Reading a nanobody interface with a Pop8-like protein

The starting design is a nanobody of 124 residues, modelled against a Ribonucleases P/MRP subunit Pop8-like domain-containing protein from Synchytrium. It lies across the target's strands and reaches a helix beside them. Every structure here is computed, and each verdict on binding is a prediction drawn from a modelled interface, with nothing measured.

The target, possibly one domain of the protein: MATERIILNTPKWYYLSVSLISDPPHPLDELYFRNAMSMALREAFGISGMSTPLDLLRFDHQAQHAFIRIPQVYLIQVQSALTLLHSLDDRTCRFHVHQVSAHLMSLAVDNRVIRV

The starting nanobody: QVQLVESGGGLVQAGGSLKVSCAASGRTSSILLTAWFRQAPGKEREFVSGILVDGDTHYADSVKGRFTISRDNTKNTVSLQMDSLKPEDTAVYYCAALGLEALLNNLPITYNYWGQGTQVTVSS

The predicted pose of the binder on its target:
């Protein structure tokens, strides 16, 4: 099955599906959503976190949901920073990382093989 | 909603070339990945090639080096250039797309949009 191929590769990029939930609800536009992720990195890792490369590739404003690309070497740093954020500008908020994948295209060959 | 329409199929002699295209309409800004699948008579549908929103490409081993996938963002079109065609490439070629909304949960990810297919026939 297609899942057996994933473990042995060292991928250059990782793709993440990420949403943001605020209480009370405060939907952000794309620029501010990108800034929120940068602030999470700053909170977790200081000024060096601000320079972490992070590409926002697609954004759905209504769902507050982004598809992002990061270099492999930053995967743990980004996941940690996003999951640790609990507030932004005095608003309670949390990122949810729905999917983490290096090989989205090969996973759809079987239609049943996409677990991250 | 996204609609996908394939075009460019036809009859070609072995060793020849053909280009199939997939035009997307509707909420095309939600598309993360566009791929080509093919299904020959009596066989299961198989992945051929795909292109991710950032331009990253992937090919099945059976077509690598002969087929080239490309995208024209201004026309919302993904094309598959097929060179050095063989009779075993004869199939209906389907365009499929993965939309951003398919990634909102932990369910298995599947292509959520499909075209109707275009016939490619390679004769000896």
């Amino acid at each position: 099955m297609a899942t057996e191929r994933i473990i042995l590769n060292t991928p250059k990029w990782y793709y993440l599906s990420v949403s943001l939930i605020s209480d009370p609800p405060h939907p952000l536009d794309e620029l501010y959503f990108r800034n929120a992720m940068s602030m999470a990195l700053r909170e977790a890792f200081g000024i060096s976190g601000m320079s972490t490369p992070l590409d926002l590739l697609r954004f759905d404003h209504q769902a507050q949901h982004a598809f992002i690309r990061i270099p492999q070497v930053y995967l743990i740093q980004v996941q940690s920073a996003l999951t640790l954020l609990h507030s932004l500008d005095d608003r309670t908020c949390r990122f949810h990382v729905h999917q983490v994948s290096a090989h989205l295209m090969s996973l759809a060959v079987d239609n049943r093989v996409i677990r991250v | 909603q996204v609609q996908l329409v394939e075009s460019g199929g036809g009859l070609v002699q072995a060793g020849g070339s053909l280009k199939v295209s997939c035009a997307a309409s509707g909420r095309t800004s939600s598309i993360l990945l566009t791929a080509w699948f093919r299904q020959a008579p009596g066989k299961e549908r198989e992945f051929v090639s795909g292109i991710l929103v950032d331009g990253d490409t992937h090919y099945a081993d059976s077509v690598k080096g002969r087929f080239t996938i490309s995208r024209d963002n201004t026309k919302n079109t993904v094309s598959l250039q097929m060179d050095s065609l063989k009779p075993e490439d004869t199939a209906v070629y389907y365009c499929a797309a993965l939309g951003l909304e398919a990634l909102l949960n932990n369910l298995p990810i599947t292509y959520n949009y499909w075209g109707q297919g275009t016939q490619v026939t390679v004769s000896s």

Numbering runs sequentially along each chain and follows no antibody scheme. The nanobody's CDR1 meets target R58 and F67, while CDR2 covers target Y15 and L57 and forms a salt bridge from its D54 to target R69. CDR3 stretches from target H65 and F67 to A108 in the helix. Each step makes one or more mutations in the template, the best nanobody so far, and is judged against it.

What happens with Y111->G, which strips a CDR3 side chain resting on target A108? Predicted binding is reduced. Glycine keeps no steady contact, the pose shifts, and binder L100 loses touch with target R58. The ring probably helps seat the loop against the helix.

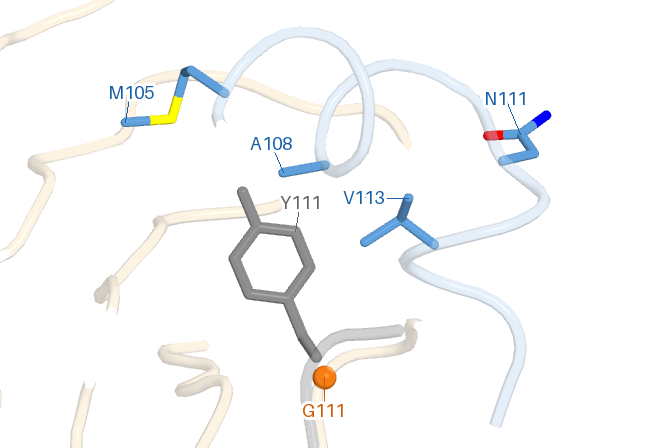
Y111->G near target M105, A108, N111 and V113, with the old side chain gray, the new one orange and target residues blue. In every panel, a dashed line is a polar contact in that particular model; only those that persist from model to model count as bonds in the text.

How does CDR2 take V53->F, where valine sits against target L57, R58 and F67? The mutation is predicted to be very harmful. No reliable pose emerges, which suggests that the valine's space is too tight for a ring.

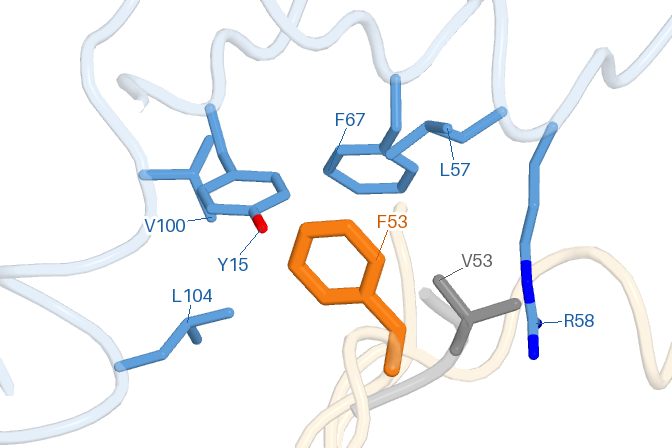
V53->F among target Y15, L57, R58 and F67.

What about Y111->T, putting a small polar side chain where tyrosine meets target A108? Predicted binding is reduced. Binder L33 picks up target L104 and A108, but threonine makes no lasting contact. Like glycine, it seems too short to stand in for the ring.

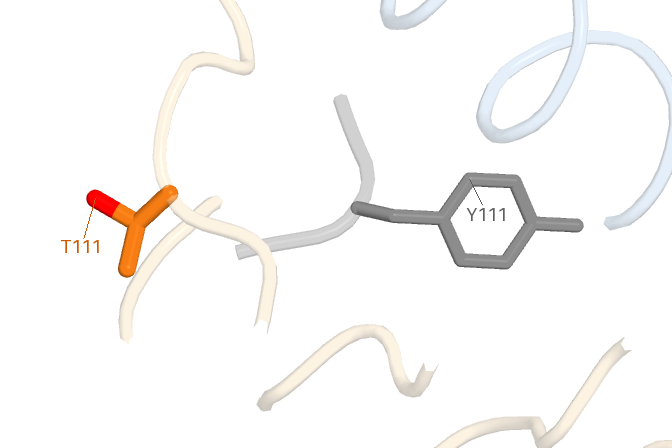
Y111->T with the old binder laid onto the new pose and no target residue close enough to be drawn.

What do S29->N, G50->R and L107->F do together? Binder S29 has a backbone hydrogen bond to target R58, while G50 and L107 only graze target M105 and I114, respectively. Predicted binding is greatly reduced, and the model finds no convincing placement. Arginine might crowd the helix, but the three effects cannot be separated.

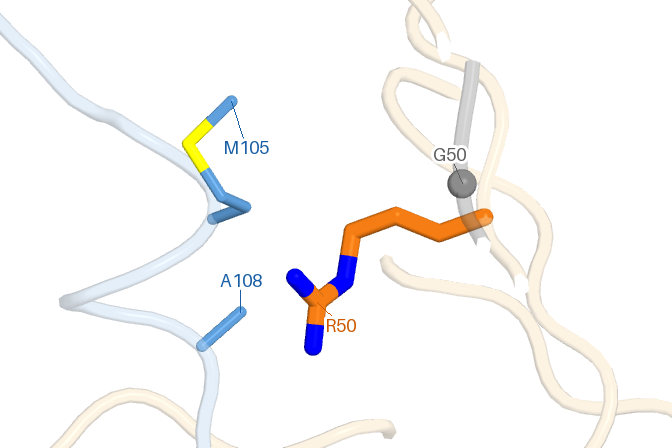
G50->R beside target M105 and A108.

How does S29->D fare, adding a negative charge at that backbone bond to target R58? Predicted binding is improved, and D29 enters the template. The same bond remains, so the contacts do not explain the gain. A general attraction to the positive arginine is one possibility.

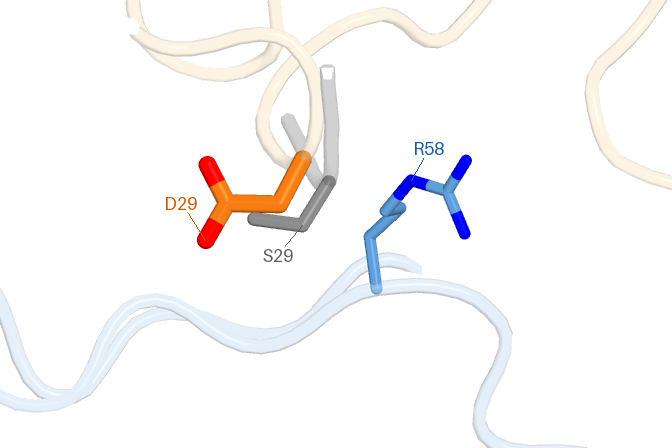
S29->D next to target R58.

And D29->W, trading the aspartate bonded to target R58 for a large ring? This is predicted to be harmless, with no clear gain, so D29 stays. Tryptophan keeps the backbone bond and leans on target D60, while binder I31 loses its own backbone bond to R58. These changes may cancel, and the position evidently does not require a charge.

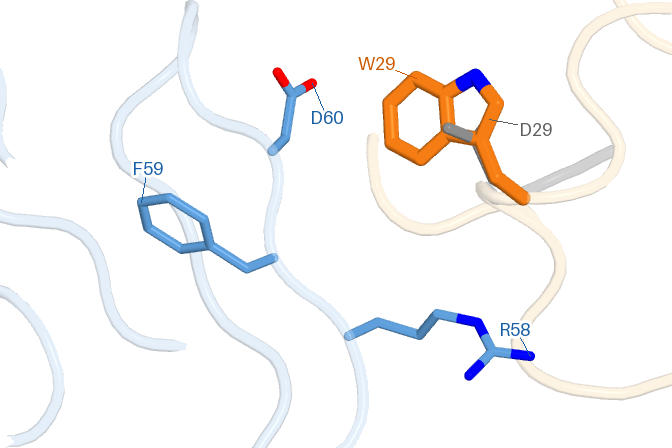
D29->W with target R58, F59 and D60.

What comes of L100->F, enlarging a CDR3 leucine that in this template lies against target H65? The mutation is predicted to be harmful. Phenylalanine spreads over target R58, F59, D60, H65, A66 and F67, but binder R27 loses a salt bridge to D60 and binder I31 its backbone bond to R58. The ring appears to win its contacts at CDR1's expense.

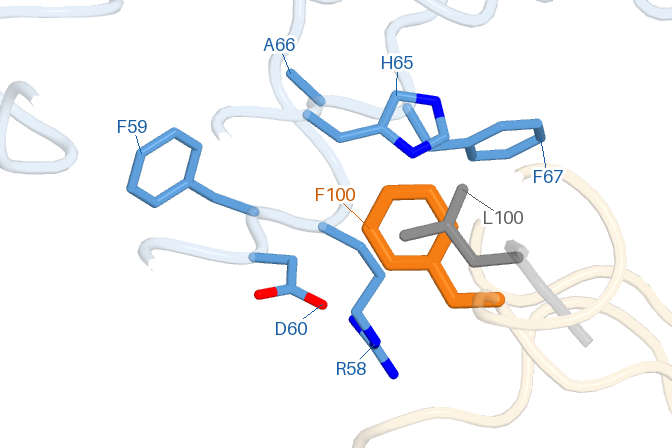
L100->F against target R58, F59, D60, H65, A66 and F67.

How does L103->D turn out, placing a charge where leucine covers target S17 and F67? Predicted binding is sharply reduced, and no dependable pose remains. Aspartate probably pays heavily for shedding water next to a phenyl ring, and it cannot replace the leucine's nonpolar surface.

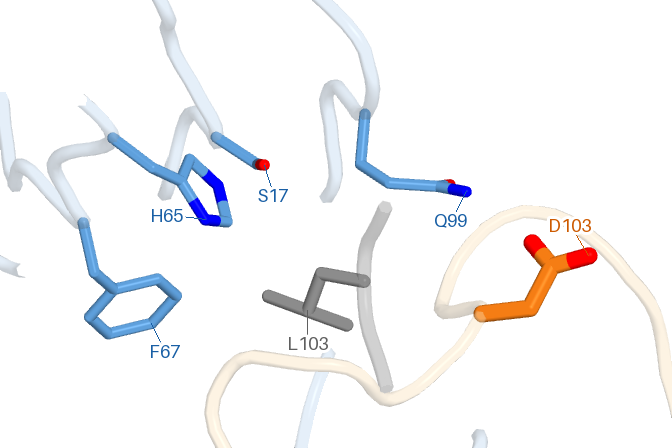
L103->D near target S17, H65, F67 and Q99, with the variant laid onto the earlier design's pose.

Then what of L103->I, which swaps the leucine on target S17 and F67 for its isomer? It too is predicted to be very harmful. Isoleucine only skims those residues. It is just as greasy but branches closer to the backbone, so shape seems to matter here as much as hydrophobicity.

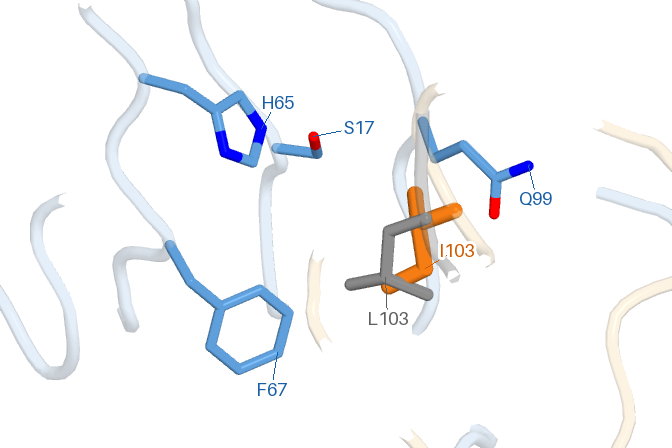
L103->I facing target S17, H65, F67 and Q99.

What follows from L104->Q, where the binder's leucine rests on target H65 and H98? Predicted binding is reduced. Glutamine still lies against H65 and hydrogen bonds to it, and its backbone bonds to H98. Backbone bonds also appear from binder L103 to target S17 and from binder N105 and L107 to target Q99. The contacts offer no clear reason for the loss, though partly burying a polar amide may cost more than these bonds return.

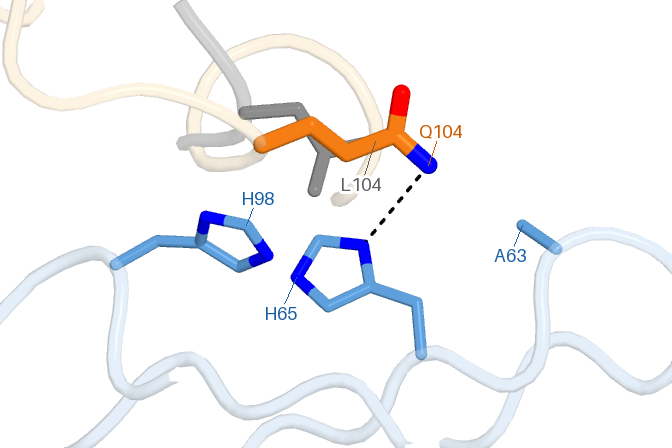
L104->Q near target A63, H65 and H98.

How does Y111->F compare, given that tyrosine now both presses on target A108 and hydrogen bonds to its backbone? The mutation is predicted to be helpful, and F111 joins the template. The bond goes, but the ring touches target V109 as well as A108. Binder L33 gains target L104, and binder F47 and L52 gain target M105. With the glycine and threonine results, this suggests that the ring is what counts, and that it settles better without the hydroxyl.

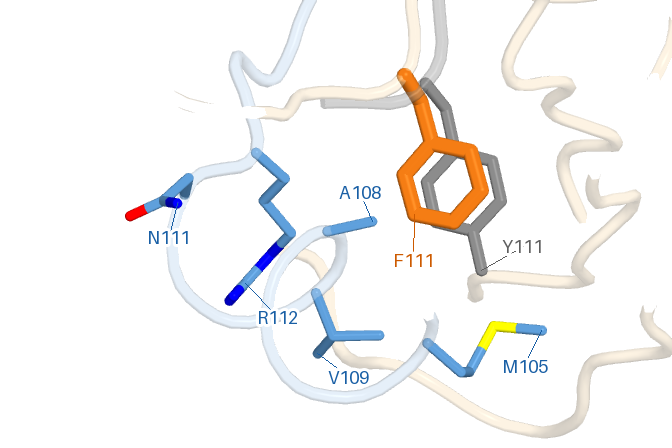
Y111->F along target M105, A108, V109, N111 and R112.

What does L52->F do to a CDR2 leucine spanning target Y15 and M105? Predicted binding is strongly reduced. Phenylalanine keeps Y15 but exchanges M105 for target L104. The larger side chain likely disturbs the fit between strand and helix.

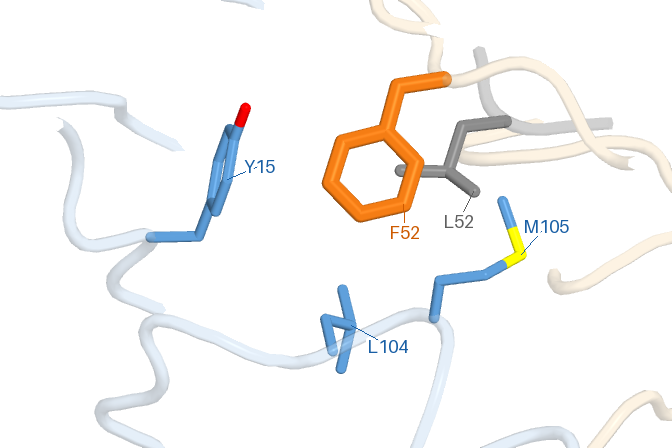
L52->F with target Y15, L104 and M105.

What if L52->D, H58->K and F111->L arrive together? Binder L52 touches target Y15 and M105, binder H58 touches M105, and F111 touches target A108 and V109. The set is predicted to be very harmful. Aspartate keeps only M105 and leucine only A108, although lysine adds V109 and binder F47 gains A108. Binder L98 and I109 let go of target L104, and binder P108 of target N111. Weaker nonpolar packing is a plausible cause, but no single mutation can be blamed.

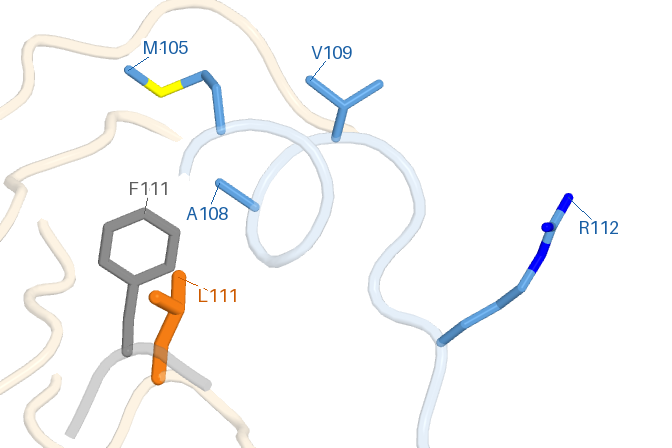
F111->L near target M105, A108, V109 and R112.

How about L104->V, shortening the binder side chain on target H65 and H98? Predicted binding is essentially unchanged, and the template keeps leucine. Valine hardly reaches the histidines, while binder L100 gains target A66 and binder L103 a backbone bond to H65. Given the glutamine result, nonpolar character may matter more here than reach.

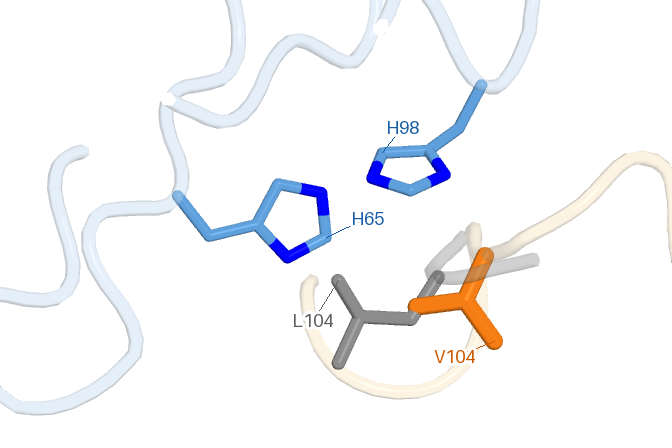
L104->V beside target H65 and H98.

Where do D29->K, L103->T and I109->Q lead? Binder D29 bonds through its backbone to target R58. Binder L103 covers target S17, F67 and Q99, with a backbone bond to S17, and binder I109 lies on target Q99, L104 and A108, with a backbone bond to N111. Predicted binding is reduced by a wide margin. Lysine keeps its bond, threonine hydrogen bonds to target S17 and H65 but leaves F67, and glutamine merely brushes target R112. Binder F37 gains target I114, while binder L100 loses R58 and binder P108 loses N111. The result fits the earlier sensitivity of position 103, though the other mutations may share responsibility.

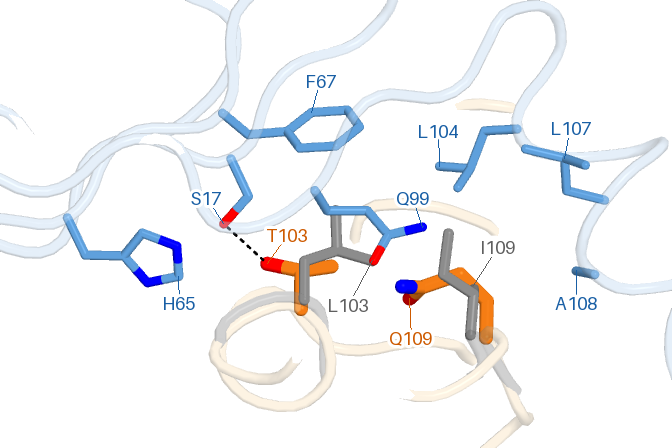
L103->T and I109->Q with target S17, H65, F67, Q99, L104 and A108.

What is the effect of L100->Y, now that the leucine contacts target R58, F59, D60, H65 and F67? It is predicted to be severely harmful. Tyrosine touches target D60, A63 and H65 but abandons the rest, and binder L103 loses its backbone bond to target S17. Both rings tried here seem too bulky to fit without upsetting their neighbours.

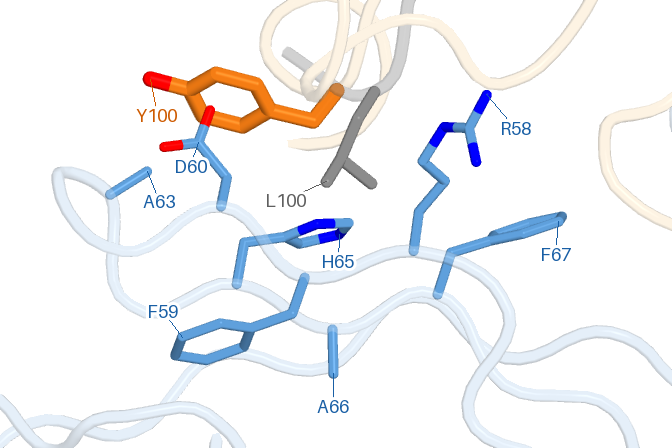
L100->Y among target R58, F59, D60, A63, H65 and F67.

What do L32->V, L33->A and T110->R add up to? Binder L32 sits on target R58 and F67, L33 sits on target L104 and M105, and T110 has only glancing contact with target A108, N111 and R112. Predicted binding is improved, and all three pass into the template. Valine keeps the leucine's partners, alanine scarcely meets M105, and arginine rests on N111, while binder L103 loses target Q99. Smaller CDR1 side chains may relieve crowding, or arginine may add useful contact; this step cannot tell which.

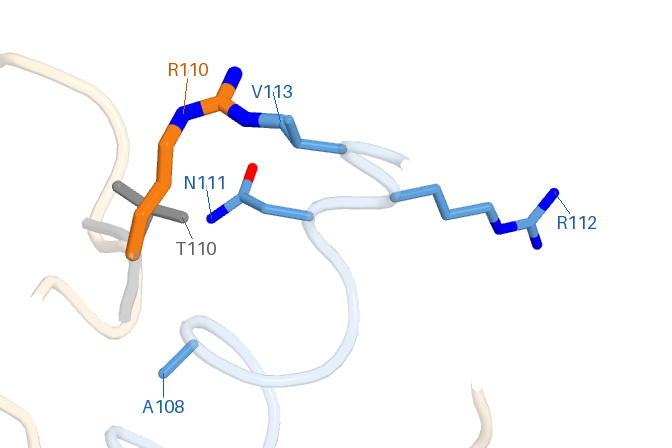
T110->R near target A108, N111, R112 and V113.

How does CDR2 respond to G50->I, L52->G and D56->N? Binder G50 is just within reach of target M105, D56 is just within reach of target Y15, and L52 packs against both. Predicted binding is drastically reduced, with no trustworthy pose. Added bulk at 50 and the missing leucine at 52 are both plausible causes, but neither is isolated.

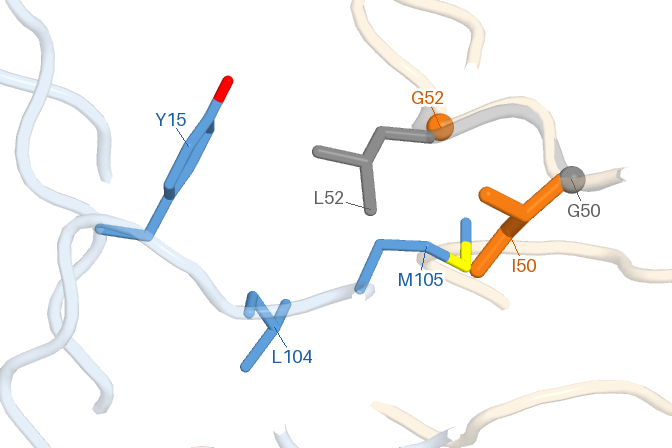
G50->I and L52->G near target Y15, L104 and M105, with the variant laid onto the earlier design's pose.

What happens with L98->R, where the CDR3 leucine lies against target L104? The mutation is predicted to be very harmful. Arginine hydrogen bonds to that residue's backbone, but the leucine's packing is gone, and binder I109 loses hold of target L104 too. A long, charged side chain probably disrupts this nonpolar cluster.

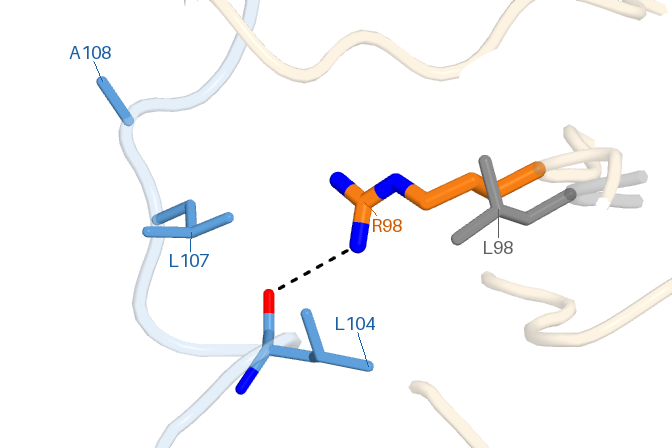
L98->R beside target L104, L107 and A108.

The best design overall carries S29->D, L32->V, L33->A, T110->R and Y111->F. Its predicted binding is greatly improved over the start, and its interface is modelled with confidence.

The final nanobody: QVQLVESGGGLVQAGGSLKVSCAASGRTDSIVATAWFRQAPGKEREFVSGILVDGDTHYADSVKGRFTISRDNTKNTVSLQMDSLKPEDTAVYYCAALGLEALLNNLPIRFNYWGQGTQVTVSS

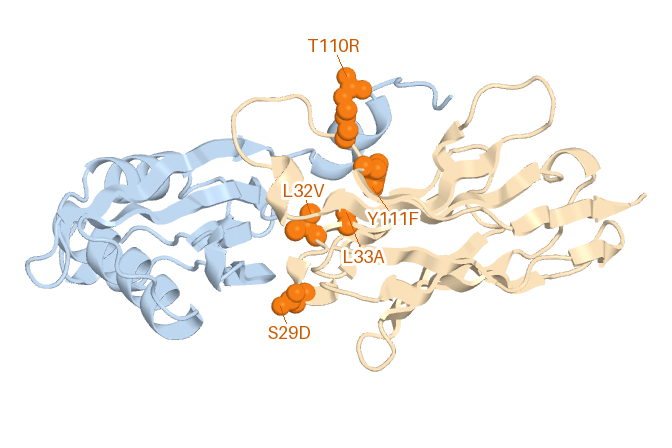
The whole final complex, with the target pale blue, the binder pale orange and side chains that differ from the start as orange spheres.

On the target's strands, the predictions favor closely fitted aliphatic side chains around F67: valine at binder position 53 and leucine at 100 and 103. Binder position 104, by target H65 and H98, accepts leucine or valine. Toward the target's helix, they favor leucine at binder 52 against Y15 and M105, leucine at 98 against L104, and phenylalanine at 111 against A108. Binder F47 and I109 also pack on that helix, and V32, A33 and R110 are supported only as a group.

Polar contacts frame this core in the model. Binder D54 pairs with target R69 and Y15, and binder R27 with target D60, though neither is tested by mutation. The backbones of binder 29 and 31 hold target R58, and aspartate and tryptophan serve about equally at 29.

The predictions argue against rings at binder positions 52, 53 and 100, charge at 98 or 103, isoleucine at 103, glutamine at 104 and very small side chains at 111. What they favor for this target is nonpolar packing of the right shape, which extra contacts or hydrogen bonds do not reliably replace.